User: The target is a bacterial radical SAM core domain-containing protein.

Target sequence: MNHRDWHKAYLRLHPKAALKKLEQCFVYHTGRDELYEVDERAEAFLLRCDGTSRGEQLTSDGAFVAYCLEEGLLEAREQPDPTVVSPDRGVSPSLRYLELHLSHRCNLTCRHCYLGASRENELPLADALSVTEQFSENGGLRLLISGGEPLLYRDLRAYIPSLPLWGHRIKQSY

Starting minibinder: MIKYINFDGKEKVVKERRSRVLTVEVNGIPMKLRIMVLDEESDEFIEMIEKQLKELKESEDEKITVADVFDLIIQELKLHKQ

The predicted pose of the binder on its target:
Amino acid sequence: MNHRDWHKAYLRLHPKAALKKLEQCFVYHTGRDELYEVDERAEAFLLRCDGTSRGEQLTSDGAFVAYCLEEGLLEAREQPDPTVVSPDRGVSPSLRYLELHLSHRCNLTCRHCYLGASRENELPLADALSVTEQFSENGGLRLLISGGEPLLYRDLRAYIPSLPLWGHRIKQSY
Amino acid sequence: MIKYINFDGKEKVVKERRSRVLTVEVNGIPMKLRIMVLDEESDEFIEMIEKQLKELKESEDEKITVADVFDLIIQELKLHKQ
Repeated sequence: MNHRDWHKAYLRLHPKAALKKLEQCFVYHTGRDELYEVDERAEAFLLRCDGTSRGEQLTSDGAFVAYCLEEGLLEAREQPDPTVVSPDRGVSPSLRYLELHLSHRCNLTCRHCYLGASRENELPLADALSVTEQFSENGGLRLLISGGEPLLYRDLRAYIPSLPLWGHRIKQSY
Repeated sequence: MIKYINFDGKEKVVKERRSRVLTVEVNGIPMKLRIMVLDEESDEFIEMIEKQLKELKESEDEKITVADVFDLIIQELKLHKQ
């Protein structure tokens, strides 16, 4: 269906858009890492965009709808495609960014001064899991996983499933 | 800068509100947490958290973990609005 004719389309929050109810109403586009502040009427409208109603049933004013379709915050579906739309909520003051280092490799440490590799410069798995889950559960917006070489974190395989799919980045700092 | 759009289709760019970065190092591993500053009361509140974190670091208790520090910050934030 052509999104230009949204009146007959079933309007649905885009899968990469997340509603955030923090100090203001936001829509966060996870794919582009873009944050949109919206007013309360816009948020209330987006909550109704669950893939079960045609645009003409939702509003007679298309300005916001056209914006959201162009920006990839809504999609126009030819058939009903139900989804649950609810805002993520968080603590106040809100948690905007967490940079969590999984390890800290010292580039200046000479191996000849030490016997074997050590884990003392790595964040224990239990701590990484706890911090990440608490950040996500309390409405954390952006998570940067960092450290010397985070992809070499020994417990990485066990840790990755805890990452929020929509709000993390893994940075290779070296 | 944040994009703003209201239901009537009025667009603007709004300046991000002030935030503070809590930088914490536990057992040589740093963590940075950016928290929104809503007003002077929340600014003073974040300063109180920073003081508690400094006292915790000066204690140098090796059993204190980054998860313990993060939990302290979260619990204090939850209490702020009560």

Nothing here is measured: structures and outcomes alike are computed predictions.

The first mutant is K3G/M31Y/F70V. Binder Lys3 forms salt bridges with target Glu34 and Glu71, Met31 touches target Leu98, and Phe70 meets target Leu98, Val131, Gln134 and Phe135. What happens?

Expert: Predicted binding is greatly reduced, so the starting design remains the template. Gly3 keeps only a backbone hydrogen bond, Tyr31 moves to target Leu100 and His101, and Val70 misses Leu98 and Phe135. Lost charge pairing and hydrophobic contact may both contribute.

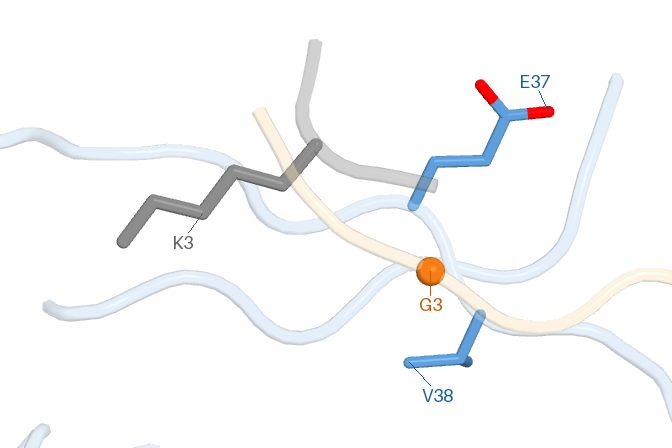
K3G by target Glu37 and Val38, with the old binder overlaid on the new pose (old side chain gray, new orange, target blue). Throughout, dashed lines are the polar contacts of just the one model drawn; the text follows the consensus of the predictions, so the two can differ.

User: What about K3F/M31K/S42W? Binder Ser42, in the first helix, grazes target Pro93.

Expert: It ranks far worse, and the pose shifts. Trp42 rests against Pro93, and Lys31 hydrogen-bonds to the target's Glu120 backbone. Phe3 cannot form salt bridges, one plausible cost among three replacements.

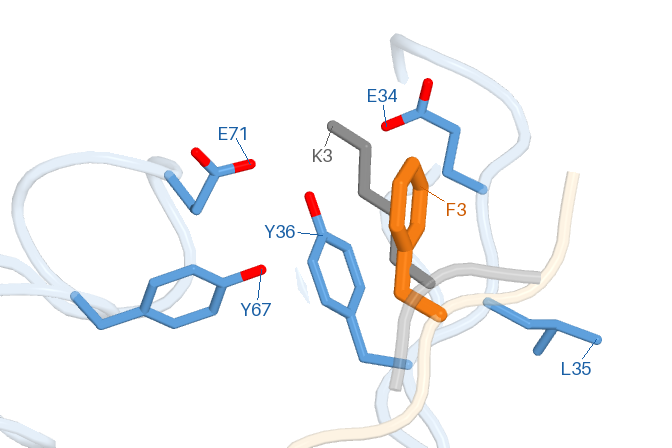
K3F with target Glu34, Tyr36 and Glu71.

User: And E11D/A67L/F70A? Besides Phe70, this changes binder Glu11, against target Tyr67, and binder Ala67, against target Asp127.

Expert: This scores far below the template. The placement is too uncertain to read contacts from, though removing Phe70's ring plausibly leaves a hydrophobic gap.

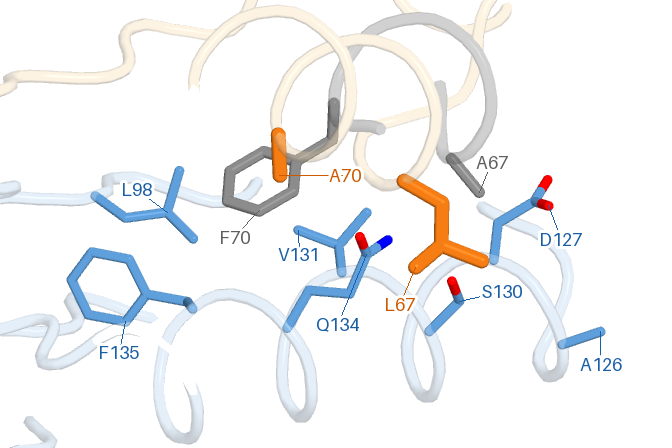
A67L/F70A overlaid on the earlier pose, near target Leu98, Asp127 and Phe135.

User: In G9P/K78V, binder Gly9 lies loosely by target Ala63 and Phe64, while Lys78 touches target Val91. Does either matter?

Expert: Predicted binding is essentially unchanged, and the template stays. Pro9 skims target Asp61, and Val78 skims Val91 and Asn138. Binder Asp8 loses its salt bridge to target Arg41, suggesting that pair is dispensable.

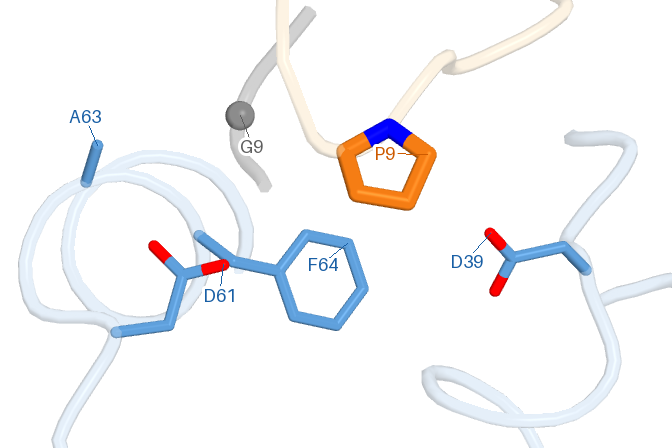
G9P near target Asp61, Ala63 and Phe64.

User: I2L/Y4A alters the first strand, where Ile2 contacts target Phe26, Leu35, Tyr36 and Glu37, and Tyr4 contacts Glu37. How does it fare?

Expert: It ranks about level and is not kept. Leu2 retains target Phe26 and Leu35, which may be enough. Ala4 hardly reaches Glu37, so the ring seems optional.

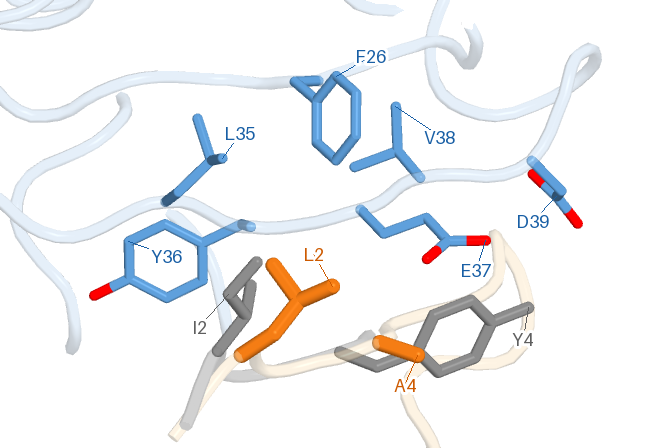
I2L/Y4A with target Phe26, Leu35 and Glu37.

User: Consider M1G/L33M/M36I. Binder Met1 has no lasting contact. In the fourth strand, Leu33 meets target Leu95, Leu98 and Phe135, while Met36 touches target Arg96 and bonds to Ser94 through the backbone.

Expert: It comes out ahead in the prediction and becomes the template. Ile36 keeps both contacts and adds target Glu23, Met33 retains only Leu95, and Gly1 stays free. Branched isoleucine suits strands and may steady this one, but its effect is not isolated.

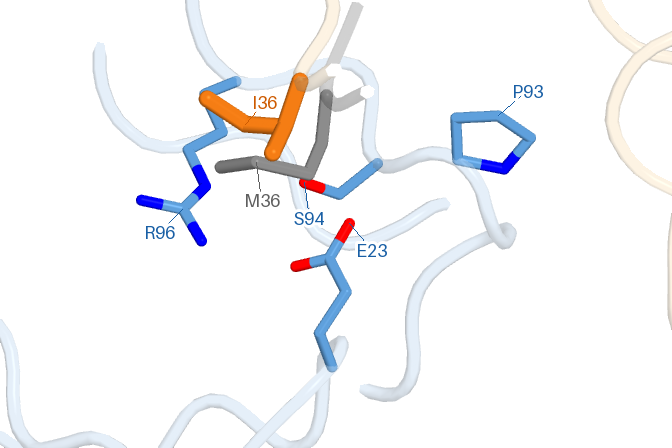
M36I with target Glu23, Ser94 and Arg96.

User: What of N6P/F7Y/L77K? Binder Asn6 touches target Asp39, Phe7 nestles among target Arg41, Ala42, Phe45 and Phe64, and Leu77 lies against target Val91 and Pro93.

Expert: The set is predicted to diminish binding sharply. Tyr7 keeps its neighbors and adds a hydrogen bond to target Thr59, while Lys77 bonds to the Pro93 backbone. These gains may not offset proline distorting the strand's end or a charge beside nonpolar Val91.

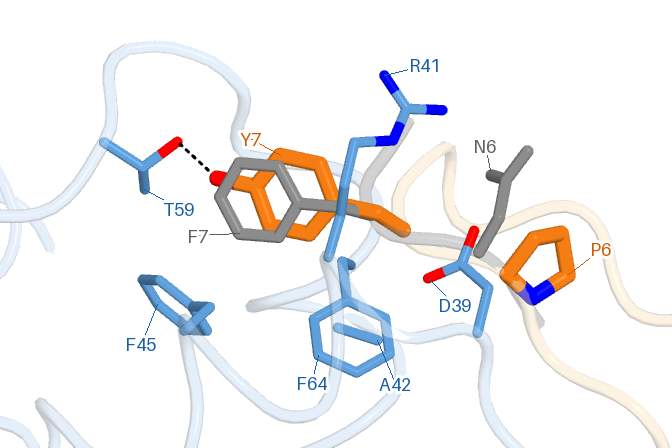
N6P/F7Y with target Asp39, Phe45, Thr59 and Phe64.

User: How about I2V/G9T? Binder Ile2 now touches target Phe26, Leu35 and Tyr36, and Gly9 still grazes the target.

Expert: The mutant falls far behind in the prediction. Val2 keeps target Phe26 and Leu35, and Thr9 makes no stable contact. Since the tolerated Leu2 keeps the same pair, the contacts leave this drop unexplained.

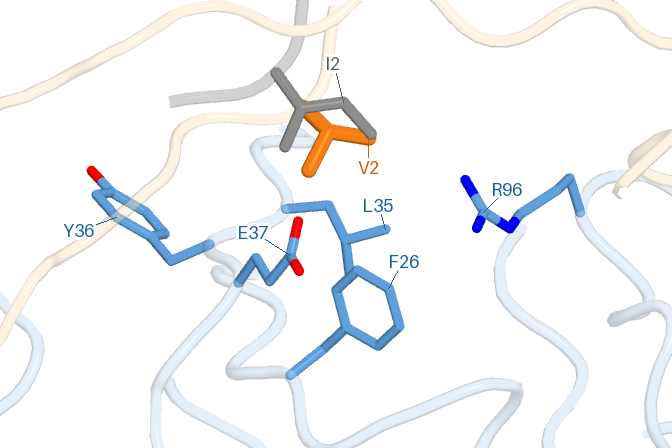
I2V with target Phe26, Leu35 and Tyr36.

User: And Y4K/E11G/K81V? Binder Tyr4 touches target Glu37, Glu11 hydrogen-bonds to target Tyr67, and Lys81 brushes target Ser92.

Expert: Predicted binding is much reduced. The pose shifts, with Lys4 pairing with target Glu34 and Glu71 while binder Lys3 loses Glu34 and Tyr36. Gly11 gives up Tyr67, and Val81 stays peripheral. A competing lysine may pull the strand out of register.

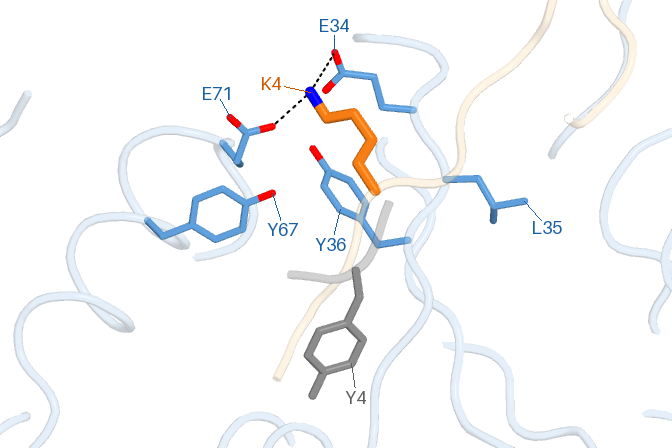
Y4K near target Glu34, Tyr36 and Glu71, with the old binder overlaid on the new pose.

User: I36E/D71L changes binder Ile36, against target Glu23 and Arg96, and Asp71, just within reach of target Gln134. What results?

Expert: It ranks worse. Glu36 keeps target Arg96 and the Ser94 backbone bond but leaves Glu23, perhaps through repulsion between acids. Leu71 gains no contact and may simply expose a greasy side chain.

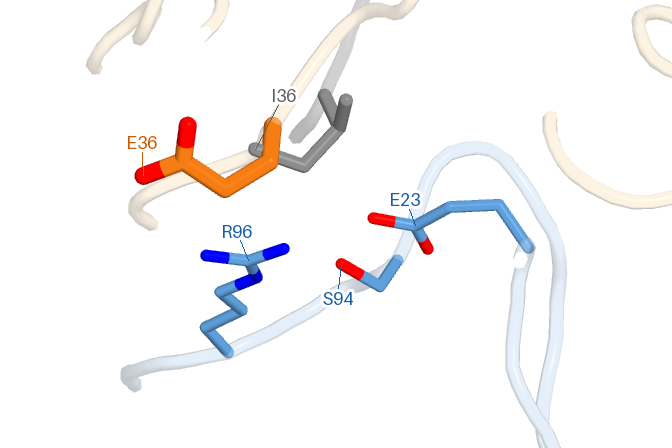
I36E with target Glu23, Ser94 and Arg96.

User: What does R34T/H80F do? Binder Arg34 touches target Tyr97 and makes backbone bonds to it and Arg96, while His80 sits against target Pro93.

Expert: Predicted binding is improved, making this the template. Both replacements keep those contacts, and binder Met31 regains target Leu98. Threonine favors strands and removes a positive charge near Arg96, while phenylalanine offers Pro93 a less polar face. Either could be responsible.

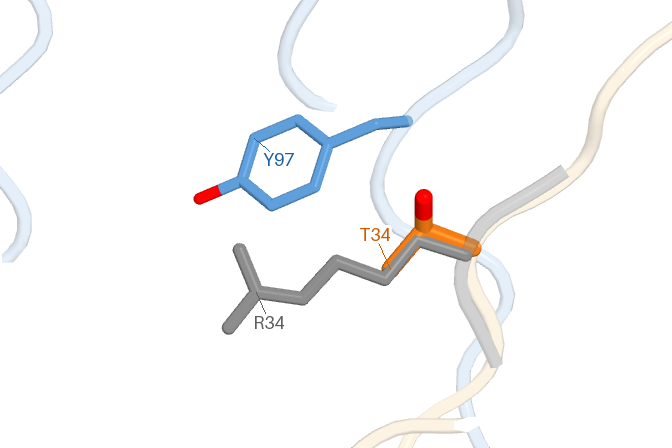
R34T with target Tyr97.

User: How does K3I/I46F/D71M compare? Binder Lys3 now pairs with target Glu71, Ile46 touches target Pro93, and Asp71 grazes target Gln134.

Expert: It scores far below the template. Ile3 bonds to the target's Leu35 and Glu37 backbone but has no salt bridge, Phe46 loses Pro93, and Met71 contacts Gln134. All three mutants lacking Lys3 fall steeply, suggesting its charge matters, though each carries other replacements.

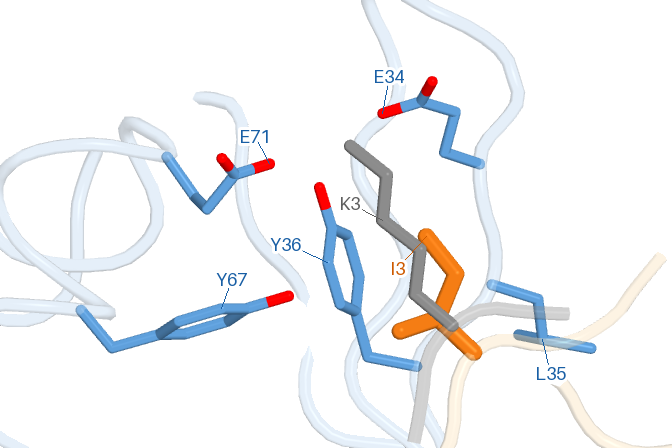
K3I with target Glu34, Tyr36 and Glu71.

User: And I5V/E25D? Binder Ile5 contacts target Phe64 and Tyr67 and backbone-bonds to Glu37, while Glu25 brushes target His104.

Expert: The two designs rank alike, so the template stands. Val5 preserves all those contacts, apparently supplying enough branched hydrophobic surface. Asp25 loses only a marginal one.

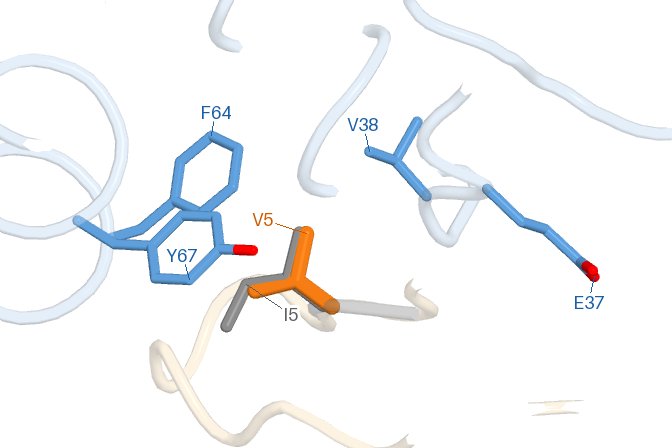
I5V with target Glu37, Phe64 and Tyr67.

User: Take F7W/G28H. Binder Phe7 occupies the site by target Phe45 and Phe64, and Gly28's backbone hydrogen-bonds to target His104.

Expert: It comes out behind in the prediction. Trp7 additionally reaches target Thr59, but His28 loses the hydrogen bond, and binder Ile29 loses target Ser103. The loop may need glycine's flexibility, or tryptophan may crowd its site.

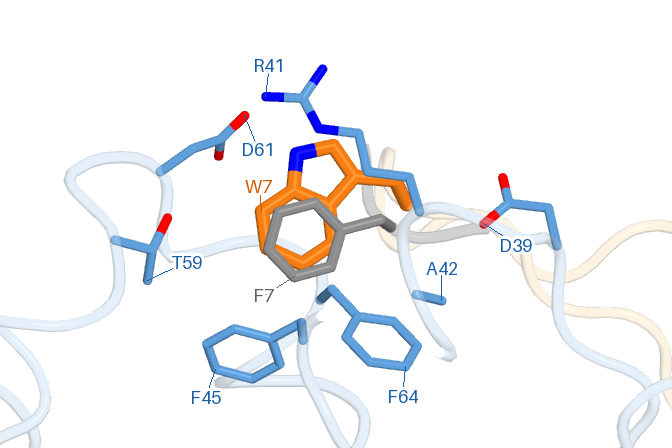
F7W with target Arg41, Phe45, Thr59 and Phe64.

User: What about V66S/F70L? In the second helix, Val66 touches target Leu123, and Phe70 spans target Leu95, Leu98, Val131, Gln134 and Phe135.

Expert: Predicted binding is about unchanged, and the template is retained. Ser66 makes only faint contact, and Leu70 keeps just target Val131 and Gln134. Binder Met31 gains Val131 and Pro30 gains a backbone bond to target His101, possibly compensating. Val70 kept the same two contacts in a much poorer mutant, so leucine's bulk or the accompanying replacements may explain the difference.

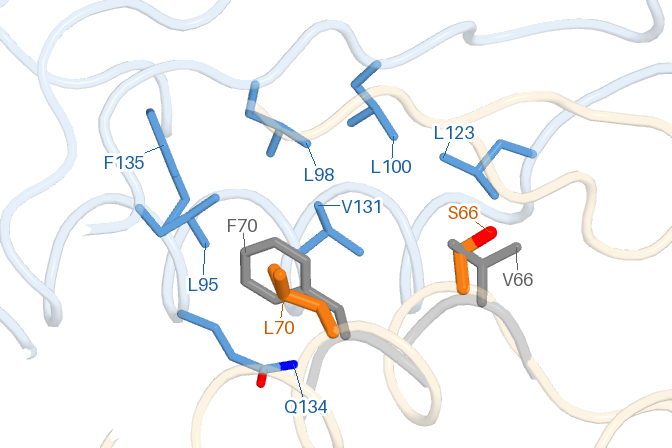
V66S/F70L with target Leu98, Leu123, Val131 and Phe135.

User: And M33R/I74V? Binder Met33 rests against target Leu95, and Ile74 against target Asn138.

Expert: It ranks far worse. Arg33 leaves Leu95 and only skims target Tyr97 and Leu98, Val74's contacts are faint, and binder Thr34 loses its backbone bond to target Arg96. A charge probably suits this hydrophobic patch poorly, loosening the strand pairing.

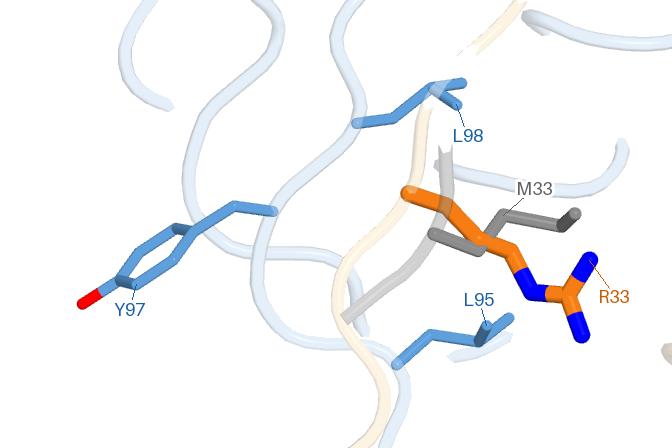
M33R with target Leu95, Tyr97 and Leu98.

User: Which design is best overall?

Expert: The one carrying M1G/L33M/R34T/M36I/H80F. It ranks far better than the start, with a confidently predicted interface.

Final sequence: GIKYINFDGKEKVVKERRSRVLTVEVNGIPMKMTIIVLDEESDEFIEMIEKQLKELKESEDEKITVADVFDLIIQELKLFKQ

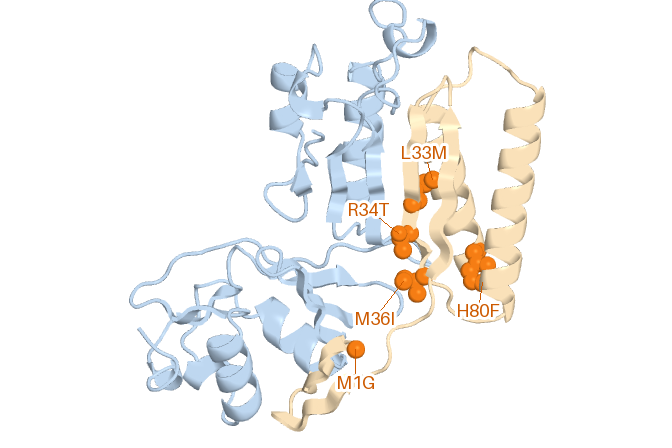
The final complex, with the target pale blue, the binder pale orange and side chains differing from the start as orange spheres.

User: What does this target want from a binder?

Expert: The predictions favor two stretches of backbone pairing: binder positions 3 and 5 with target Glu37, and positions 32, 34 and 36 with target Ser94 to Glu99.

Around the first, they favor Lys3 facing target Glu71, isoleucine or leucine at 2, isoleucine or valine at 5, Phe7 by target Phe45 and Phe64, and Glu11 by target Tyr67.

Around the second, they favor Gly28 by target His104, methionine at 31, methionine or leucine at 33, and branched Thr34 and Ile36. Phenylalanine or leucine at 70 covers target Val131, while Leu77 and Phe80 cover target Pro93.

Designs rank lower when they lose Lys3, shrink position 70 to valine or alanine, put proline at 6, enlarge Phe7 or Gly28, or add charge at 4, 31, 33, 36 or 77. Every mutant combines replacements, so these preferences remain inferences.